The target is a protein disulfide-isomerase from the fungal family Aspergillaceae, possibly a single domain of it. The site combines an exposed strand, a neighboring helix and several loops, with hydrophobic side chains set among charged ones. The binder is a nanobody. Every structure and outcome here is computed, and none of these proteins has been made or assayed.

Target sequence: MLAPKFEAAAAELKNDKIPLVKVDCTREGRLCDDFDIRAYPTLKVFRGLESHEPYDGSQQTESIISYMIDESISTGAGALYYQSYD

Starting nanobody: QVQLQESGGGLVQAGGSLRLSCAASGSNIRVLIMGWYRQAPGKEREFVATITENGGTDYADSVKGRFTISRDNAKNTVYLQMNSLKPEDTAVYYCAVLAVDADDDEYLSFYWGQGTQVTVSS

Predicted starting complex, target first:
């Protein structure tokens, strides 16, 4: 249920150039292992190669949008949605 | 597919400077995050610096004040200006890039450079 809400937030924030993107851990397994991703889905806020923190807000589209606007203004942050199919 | 071309490494005396470059090329890409890691012989890979698309930067404590990261978004190129170099900065420096397809920006891909050697002699 989080995936459609994240996708809607990503579409809304595209014009603001705030990156909300997915990571497919079945294809990027080494990346996901290096960042210690143990559960799916996992939503993190990132500010660079080494700065990523759990998203702690409500998992509703509007809450994701509001949070990421505030974080992007202050830090230039984006969001990563880690997933694994199968 | 993104290809990375690193340059600027070499041998330099302590106190000297080098500037590393890494150009990311590929059709129709948007580069979100660029940065550098380094690995010295017998040590684990170490984060050095990162820069976001909007220009936000972060540095490892060991290089703060000496290294400056920058990027040219039009060229998808990241630079690392390394000043006041010390022997302990000796390592292979790897460019790292997180990018999406500009037309299908749903999924992130991670790319590594081949590495460029930096050697700082005392």
């Amino acid at each position: 249920m989080l995936a459609p809400k994240f996708e809607a937030a990503a579409a809304e924030l595209k014009n603001d150039k705030i990156p909300l993107v997915k990571v497919d851990c079945t294809r990027e397994g080494r990346l996901c292992d290096d960042f210690d991703i143990r559960a799916y889905p996992t939503l993190k806020v990132f500010r660079g190669l080494e700065s990523h923190e759990p998203y702690d807000g409500s998992q509703q589209t509007e809450s994701i949008i509001s949070y990421m606007i505030d974080e992007s203004i202050s830090t230039g942050a984006g969001a990563l949605y880690y997933q694994s199919y199968d | 597919q993104v290809q990375l071309q690193e340059s600027g490494g070499g041998l330099v005396q302590a106190g000297g400077s080098l500037r590393l470059s890494c150009a990311a090329s590929g059709s129709n890409i948007r580069v979100l995050i660029m940065g550098w890691y380094r690995q010295a012989p017998g040590k684990e890979r170490e984060f050095v610096a990162t820069i976001t698309e909007n220009g936000g930067t972060d540095y490892a404590d060991s290089v703060k004040g000496r290294f400056t990261i920058s990027r040219d978004n039009a060229k998808n190129t990241v630079y690392l200006q390394m000043n006041s170099l010390k022997p302990e900065d000796t390592a292979v420096y790897y460019c790292a890039v997180l990018a999406v397809d500009a037309d299908d920006d749903e999924y992130l891909s991670f790319y590594w450079g081949q590495g460029t050697q930096v050697t700082v002699s005392s």

Numbering runs sequentially along each chain, not by an antibody scheme. Target residues are always labeled as such, and all others belong to the binder. Each design is made from the best so far, the incumbent, and compared with it.

## Design 1: L108Y

L108, in CDR3, rests against target V21, V23 and L80, and its backbone hydrogen-bonds with that of target K22. The calculation strongly disfavors tyrosine here. No reliable complex emerges, perhaps because a large ring with a polar tip fits this hydrophobic patch poorly.

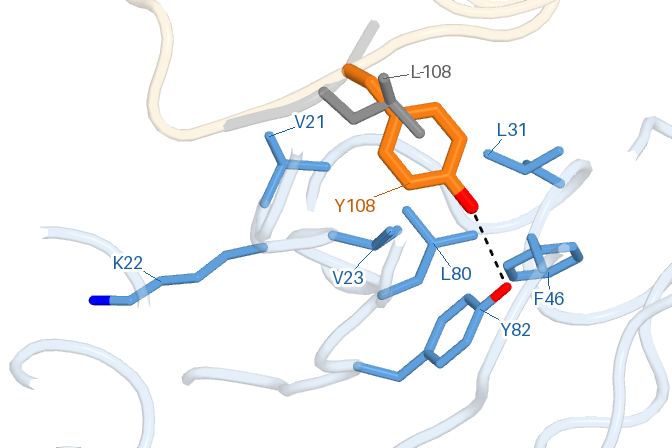
L108Y near target V21, K22, V23 and L80, with the old side chain gray, the new one orange and target residues blue. Each close-up shows one of several predicted models, with close polar atoms joined by dashes; a bond that most other predictions lack is treated as absent in the text.

## Design 2: T52V

T52, in CDR2, only grazes target R47, G48 and G76. The swap is expected to enhance affinity, and this design becomes the incumbent. Valine, similar in shape but lacking the hydroxyl, also brushes target T75, while L98 shifts from target L49 to target L31 and F35. Such light contact at position 52 does not clearly explain the gain.

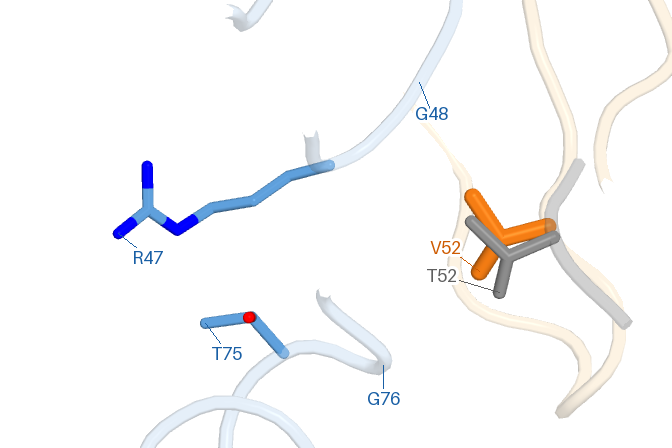
T52V beside target R47, G48, T75 and G76.

## Design 3: F110E

F110, in CDR3, lies against target R30 and L31, and its backbone hydrogen-bonds to target E28. By the model, the variant is more likely to bind, so E110 is carried forward. Glutamate keeps the backbone bond and the contact with target L31, and adds a hydrogen bond to that leucine's backbone. This bond plausibly outweighs the cost of approaching the like-charged target D34.

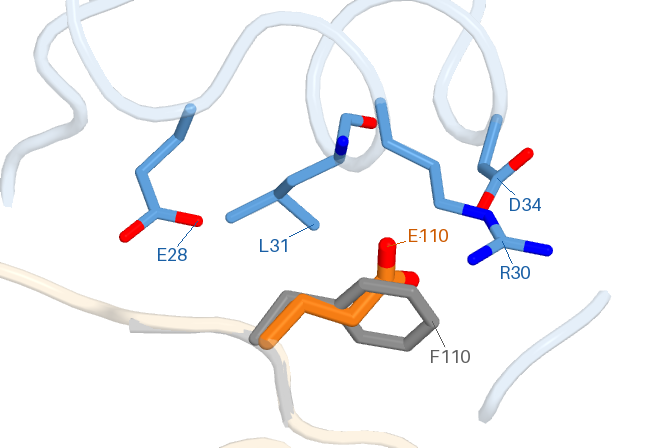
F110E among target E28, R30, L31 and D34.

## Design 4: E53L+N54A+L98Y+E110I

In CDR2, E53 skims target K17, and N54 skims target S72, T75 and G76. In CDR3, L98 contacts target L31 and F35, and E110 bonds to target E28 and L31. Together the swaps are expected to reduce affinity. Y98 reaches target D34 and L49, but I110 makes neither of glutamate's hydrogen bonds, and those from R30 and Y37 also disappear. These losses may matter, though no single swap can be blamed.

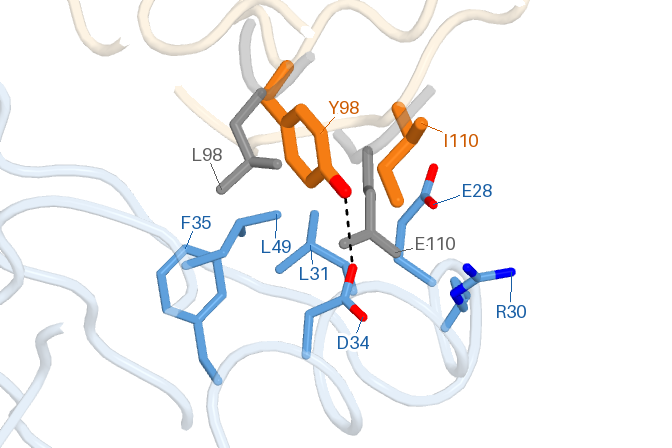
E110I and L98Y with target E28, L31, D34, F35 and L49.

## Design 5: L32K

L32, in CDR1, sits against target P19. Lysine makes binding much less likely, by the model. It contacts target V21 instead, and R30 loses its hydrogen bond to the backbone of target K17. A charge is probably unwelcome on this nonpolar surface.

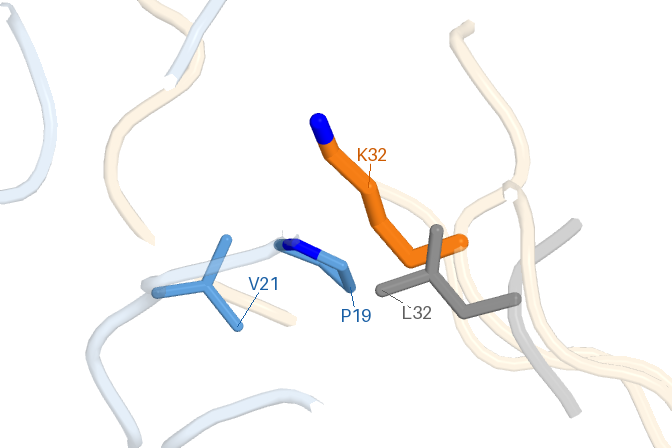
L32K near target P19 and V21.

## Design 6: L108F

In the incumbent, L108 nestles among target V21, L31 and L80. Phenylalanine is heavily disfavored by the calculation. It keeps the backbone pairing with target K22 but trades target L31 for target V23, while L98 loses target L31 and F35. Since both aromatic swaps fare badly, ring shape or bulk is a likelier problem than tyrosine's hydroxyl alone.

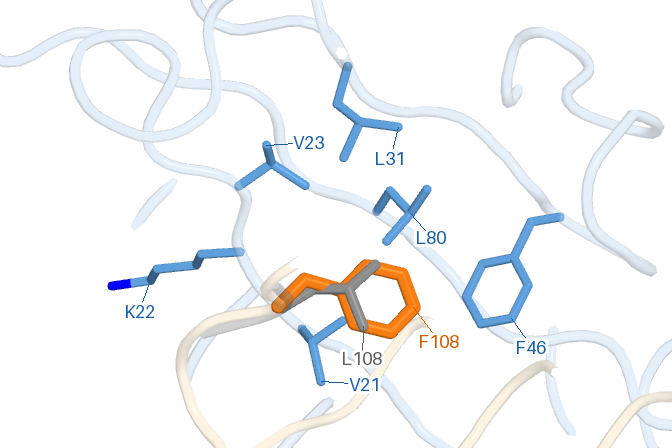
L108F among target V21, V23, L31 and L80.

## Design 7: I33E

I33, in CDR1, covers target F46, G48 and L49. A large drop in affinity is expected from this swap. Glutamate hydrogen-bonds to the backbone of target L49, but loses target F46, and both T50 and A96 let go of target L49. The new bond seems a poor exchange for hydrophobic packing.

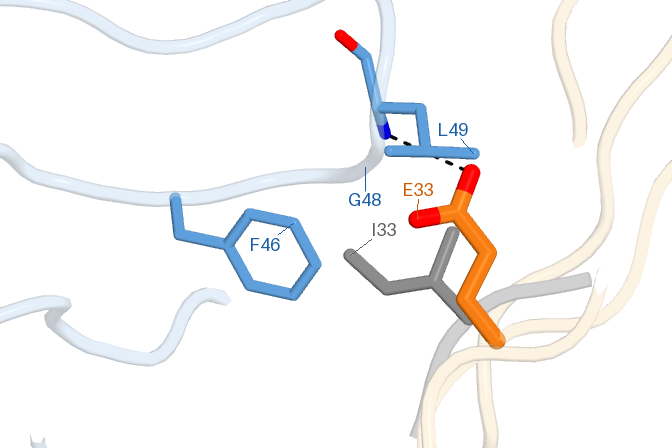
I33E against target F46, G48 and L49.

## Design 8: E110H

E110 touches target L31 and hydrogen-bonds to its backbone. With histidine, the model finds binding less likely. H110 bonds to target E28 and still touches target L31, but the bond to the leucine's backbone is gone. This suggests that the bond is worth more than relief from repulsion by target D34.

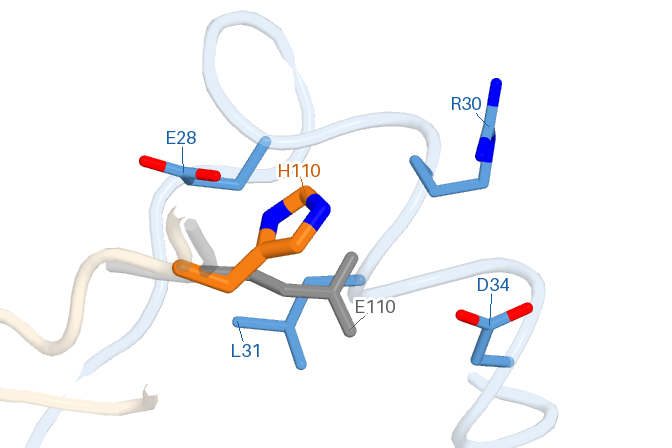
E110H with target E28, L31 and D34.

## Design 9: R30Y+T50R+E106R+L108N

R30 and T50 hydrogen-bond to the backbones of target K17 and L49, respectively. E106 and L108 pair with the backbone of target K22, and L108 also fills the hydrophobic patch. The calculation weighs heavily against the combination and yields no dependable placement. A polar residue at 108 is one plausible cause among several.

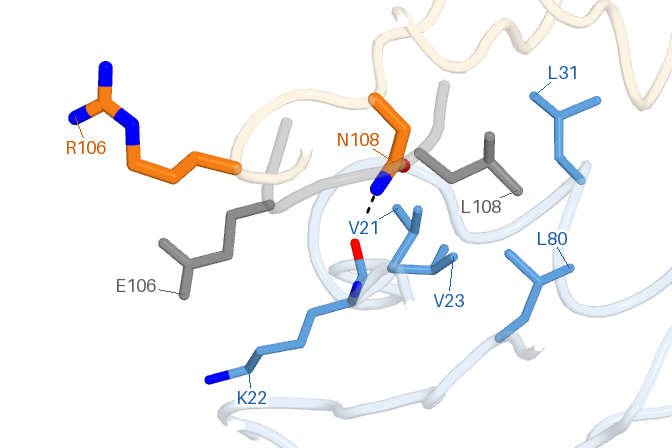
L108N and E106R near target V21, K22, L31 and L80.

## Design 10: R30H+L32F+M34T+Y107Q

In CDR1, R30 contacts target K17, L32 contacts target P19, and M34 grazes target L49. Y107, in CDR3, spreads over target K22, V23, D24 and Y85. Predicted affinity falls sharply. The binder's position becomes uncertain, so the effects of the individual swaps cannot be traced.

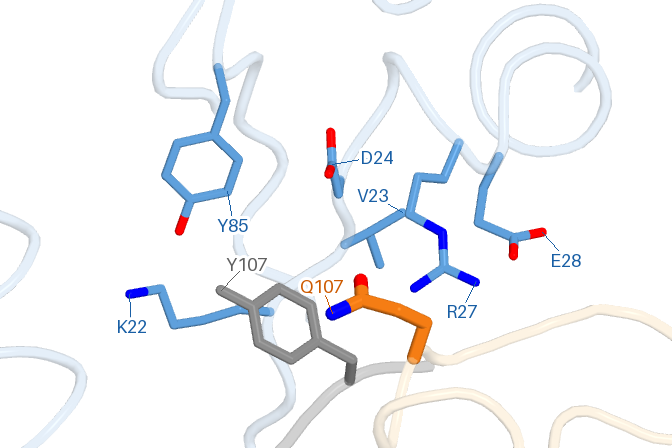
Y107Q near target K22, V23, D24 and Y85.

## Design 11: T50Q+A96Y+L98G+E110Q

T50 and A96 flank target L49, while L98 and E110 meet the helix carrying target L31. This design is far less likely to bind, by the model, which finds no convincing arrangement. Crowding around target L49 and removal of the L98 side chain could both contribute.

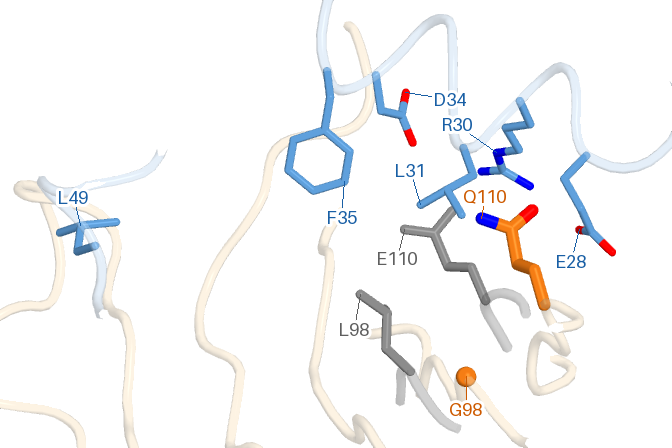
E110Q and L98G near target E28, L31, F35 and L49.

## Design 12: G35I

G35, in CDR1, lies just within reach of target L49. The calculation disfavors isoleucine. The new side chain does contact target L49, but I33 and A96 lose that residue and T50 loses its hydrogen bond to it. Glycine apparently leaves room that the target leucine needs.

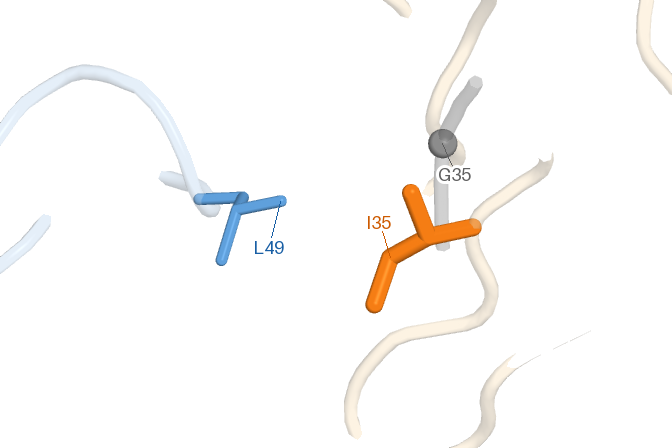
G35I next to target L49.

## Design 13: Y107P

Y107 lies across target K22, V23, D24 and Y85, between the residues that pair with the target strand. Proline is expected to reduce affinity greatly. No trustworthy complex results, probably because proline both removes a broad ring and constrains the backbone where it must pair.

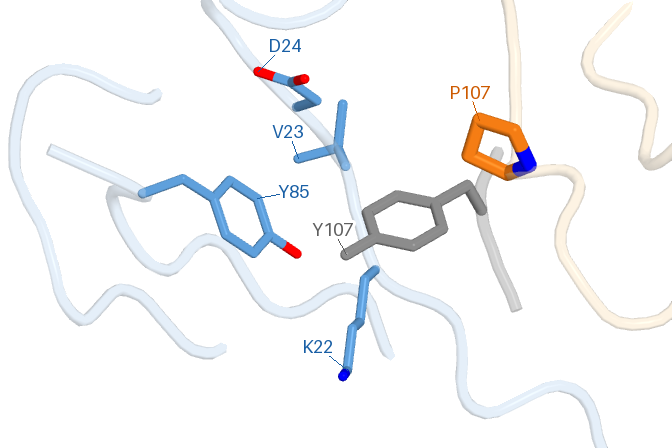
Y107P, with the variant laid onto the earlier design's pose, near target K22, V23, D24 and Y85.

## Design 14: L98S+E106T+S109R+E110D

All these positions are in CDR3: L98 and E110 contact target L31, E106 pairs with target K22, and S109 hydrogen-bonds to target E28. The set is strongly disfavored by the calculation. T106 preserves the pairing, but S98 makes no lasting contact and R109 approaches the like-charged target R27. The shorter D110 forms a salt bridge with target R30 in place of glutamate's hydrogen bonds. Lost packing and charge repulsion may share responsibility.

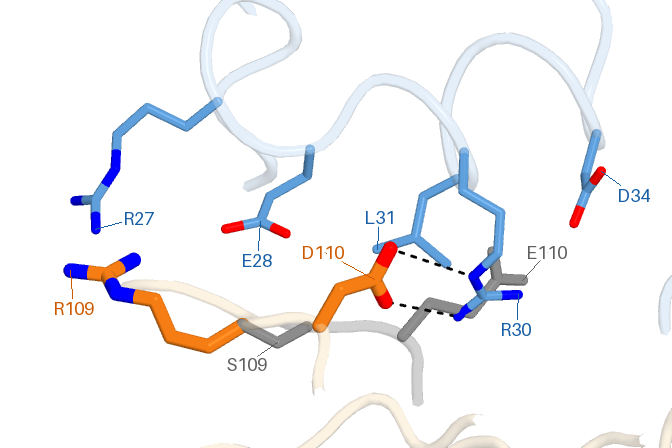
E110D and S109R with target R27, E28, R30 and L31.

## Design 15: V52T+D58E+E106G+E110L

V52 brushes the loops around target G48 and T75, D58 has no steady partner, E106 pairs with target K22, and E110 bonds to the backbone of target L31. By the model, binding becomes less likely. E58 only skims target E50 and S51, G106 drops its pairing, and L110 lacks the bond to target L31. The design also undoes the favored T52V, so several explanations remain open.

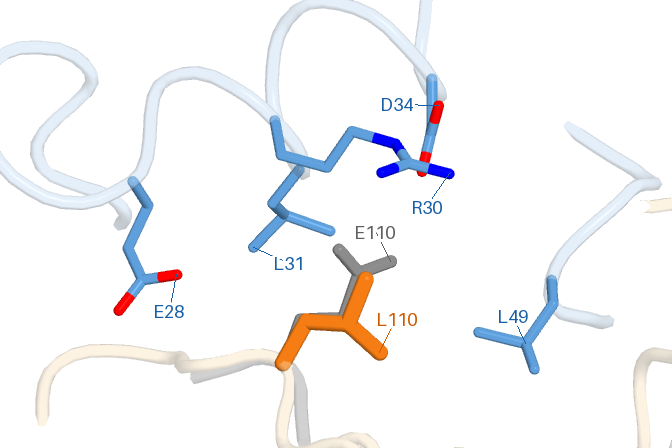
E110L near target E28, L31 and D34.

## Design 16: I33L+T50K+N54D+S109N

I33 and T50 hold the loop at target G48 and L49, N54 lightly meets target T75 and its neighbors, and S109 bonds to target E28. Much weaker binding is predicted. K50 gains a salt bridge with target E50 and a hydrogen bond to the backbone of target R47, but L33, K50 and A96 all miss target L49. D54 and N109 make little or no contact. The new polar links seemingly cannot replace the grip on that leucine.

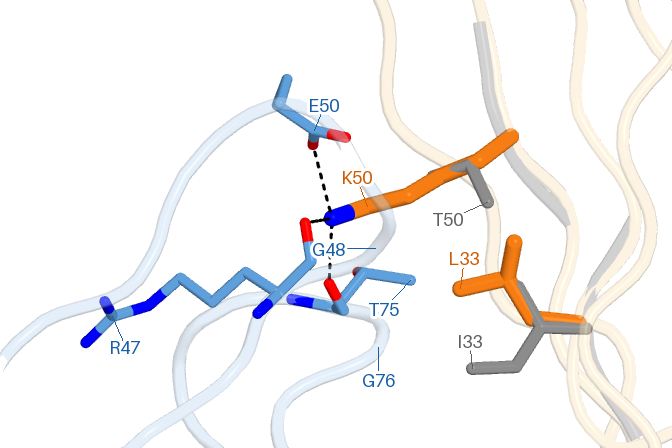
T50K and I33L, with the old binder laid onto the new pose, near target R47, G48 and E50.

## Design 17: V100W

V100, in CDR3, touches target V21. The calculation disfavors tryptophan by a wide margin. It gives no credible binding arrangement, which suggests too little room for so large a ring.

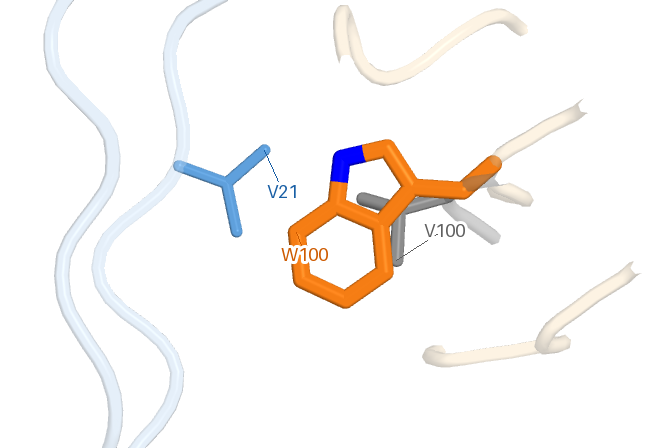
V100W beside target V21.

## Design 18: G35F

G35 has no side chain and only marginal contact with target L49. Phenylalanine is expected to reduce affinity. Its ring meets target G48 and L49, but I33 and T50 lose their hold on the leucine. As with isoleucine, added bulk appears to displace existing contacts.

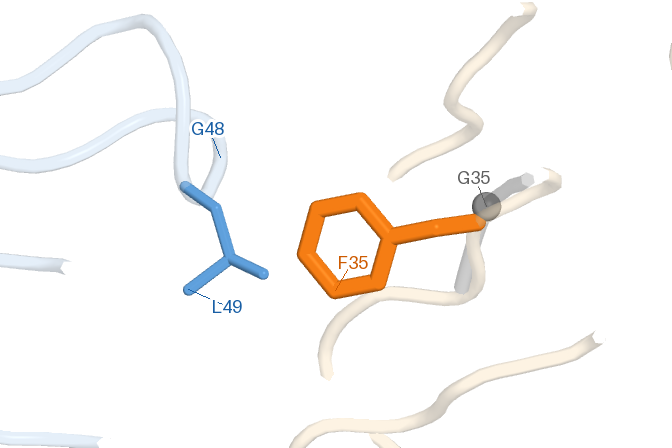
G35F against target G48 and L49.

## Design 19: V31P+I33V+G56N+E106Q

V31 in CDR1 and G56 in CDR2 have no steady partners, I33 covers target F46, G48 and L49, and E106 pairs with target K22. The calculation favors this design, which becomes the incumbent. V33 and Q106 retain their predecessors' contacts, and P31 stays clear of the target. N56 now touches target T75 and hydrogen-bonds to its backbone, while L98 exchanges target L31 for target L49. The N56 bond is an attractive explanation, but no variant isolates it.

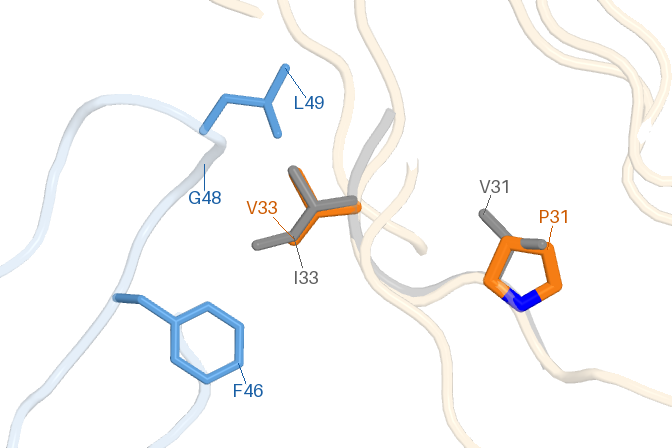
I33V and V31P near target F46, G48 and L49.

## The resulting nanobody

The best design overall carries V31P+I33V+T52V+G56N+E106Q+F110E. By the model, it is far more likely to bind than the starting nanobody, and its interface is predicted with confidence.

Final sequence: QVQLQESGGGLVQAGGSLRLSCAASGSNIRPLVMGWYRQAPGKEREFVATIVENGNTDYADSVKGRFTISRDNAKNTVYLQMNSLKPEDTAVYYCAVLAVDADDDQYLSEYWGQGTQVTVSS

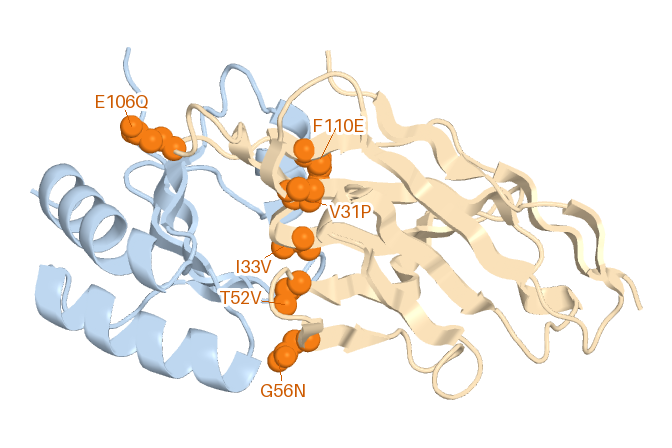
The final complex, with the target pale blue, the binder pale orange and side chains that differ from the start as orange spheres.

## What the target wants

The predictions favor a CDR3 that pairs with the backbone of target K22 through positions 106 and 108. Position 106 accommodates glutamate or glutamine, while 108 prefers leucine against target V21, L31 and L80. Around them, the favored design keeps a broad tyrosine at 107, a compact valine at 100 and a nonpolar leucine at 32.

Target L49 is the other hydrophobic anchor. It suits isoleucine or valine at 33, with small T50 and A96 alongside, L98 nearby and glycine leaving space at 35. At the edges, the predictions favor valine over threonine at 52 and glutamate at 110, bonded to the backbone of target L31. N56 offers a further hydrogen bond of unresolved value, and Y37, R45 and D105 keep polar links to target E50, D34 and K14, respectively.

The calculations argue against aromatic rings at 108, tryptophan at 100, proline at 107, bulk at 35, and charges such as lysine at 32 or glutamate at 33. A new contact tends not to help when it costs the existing fit around target V21 or L49.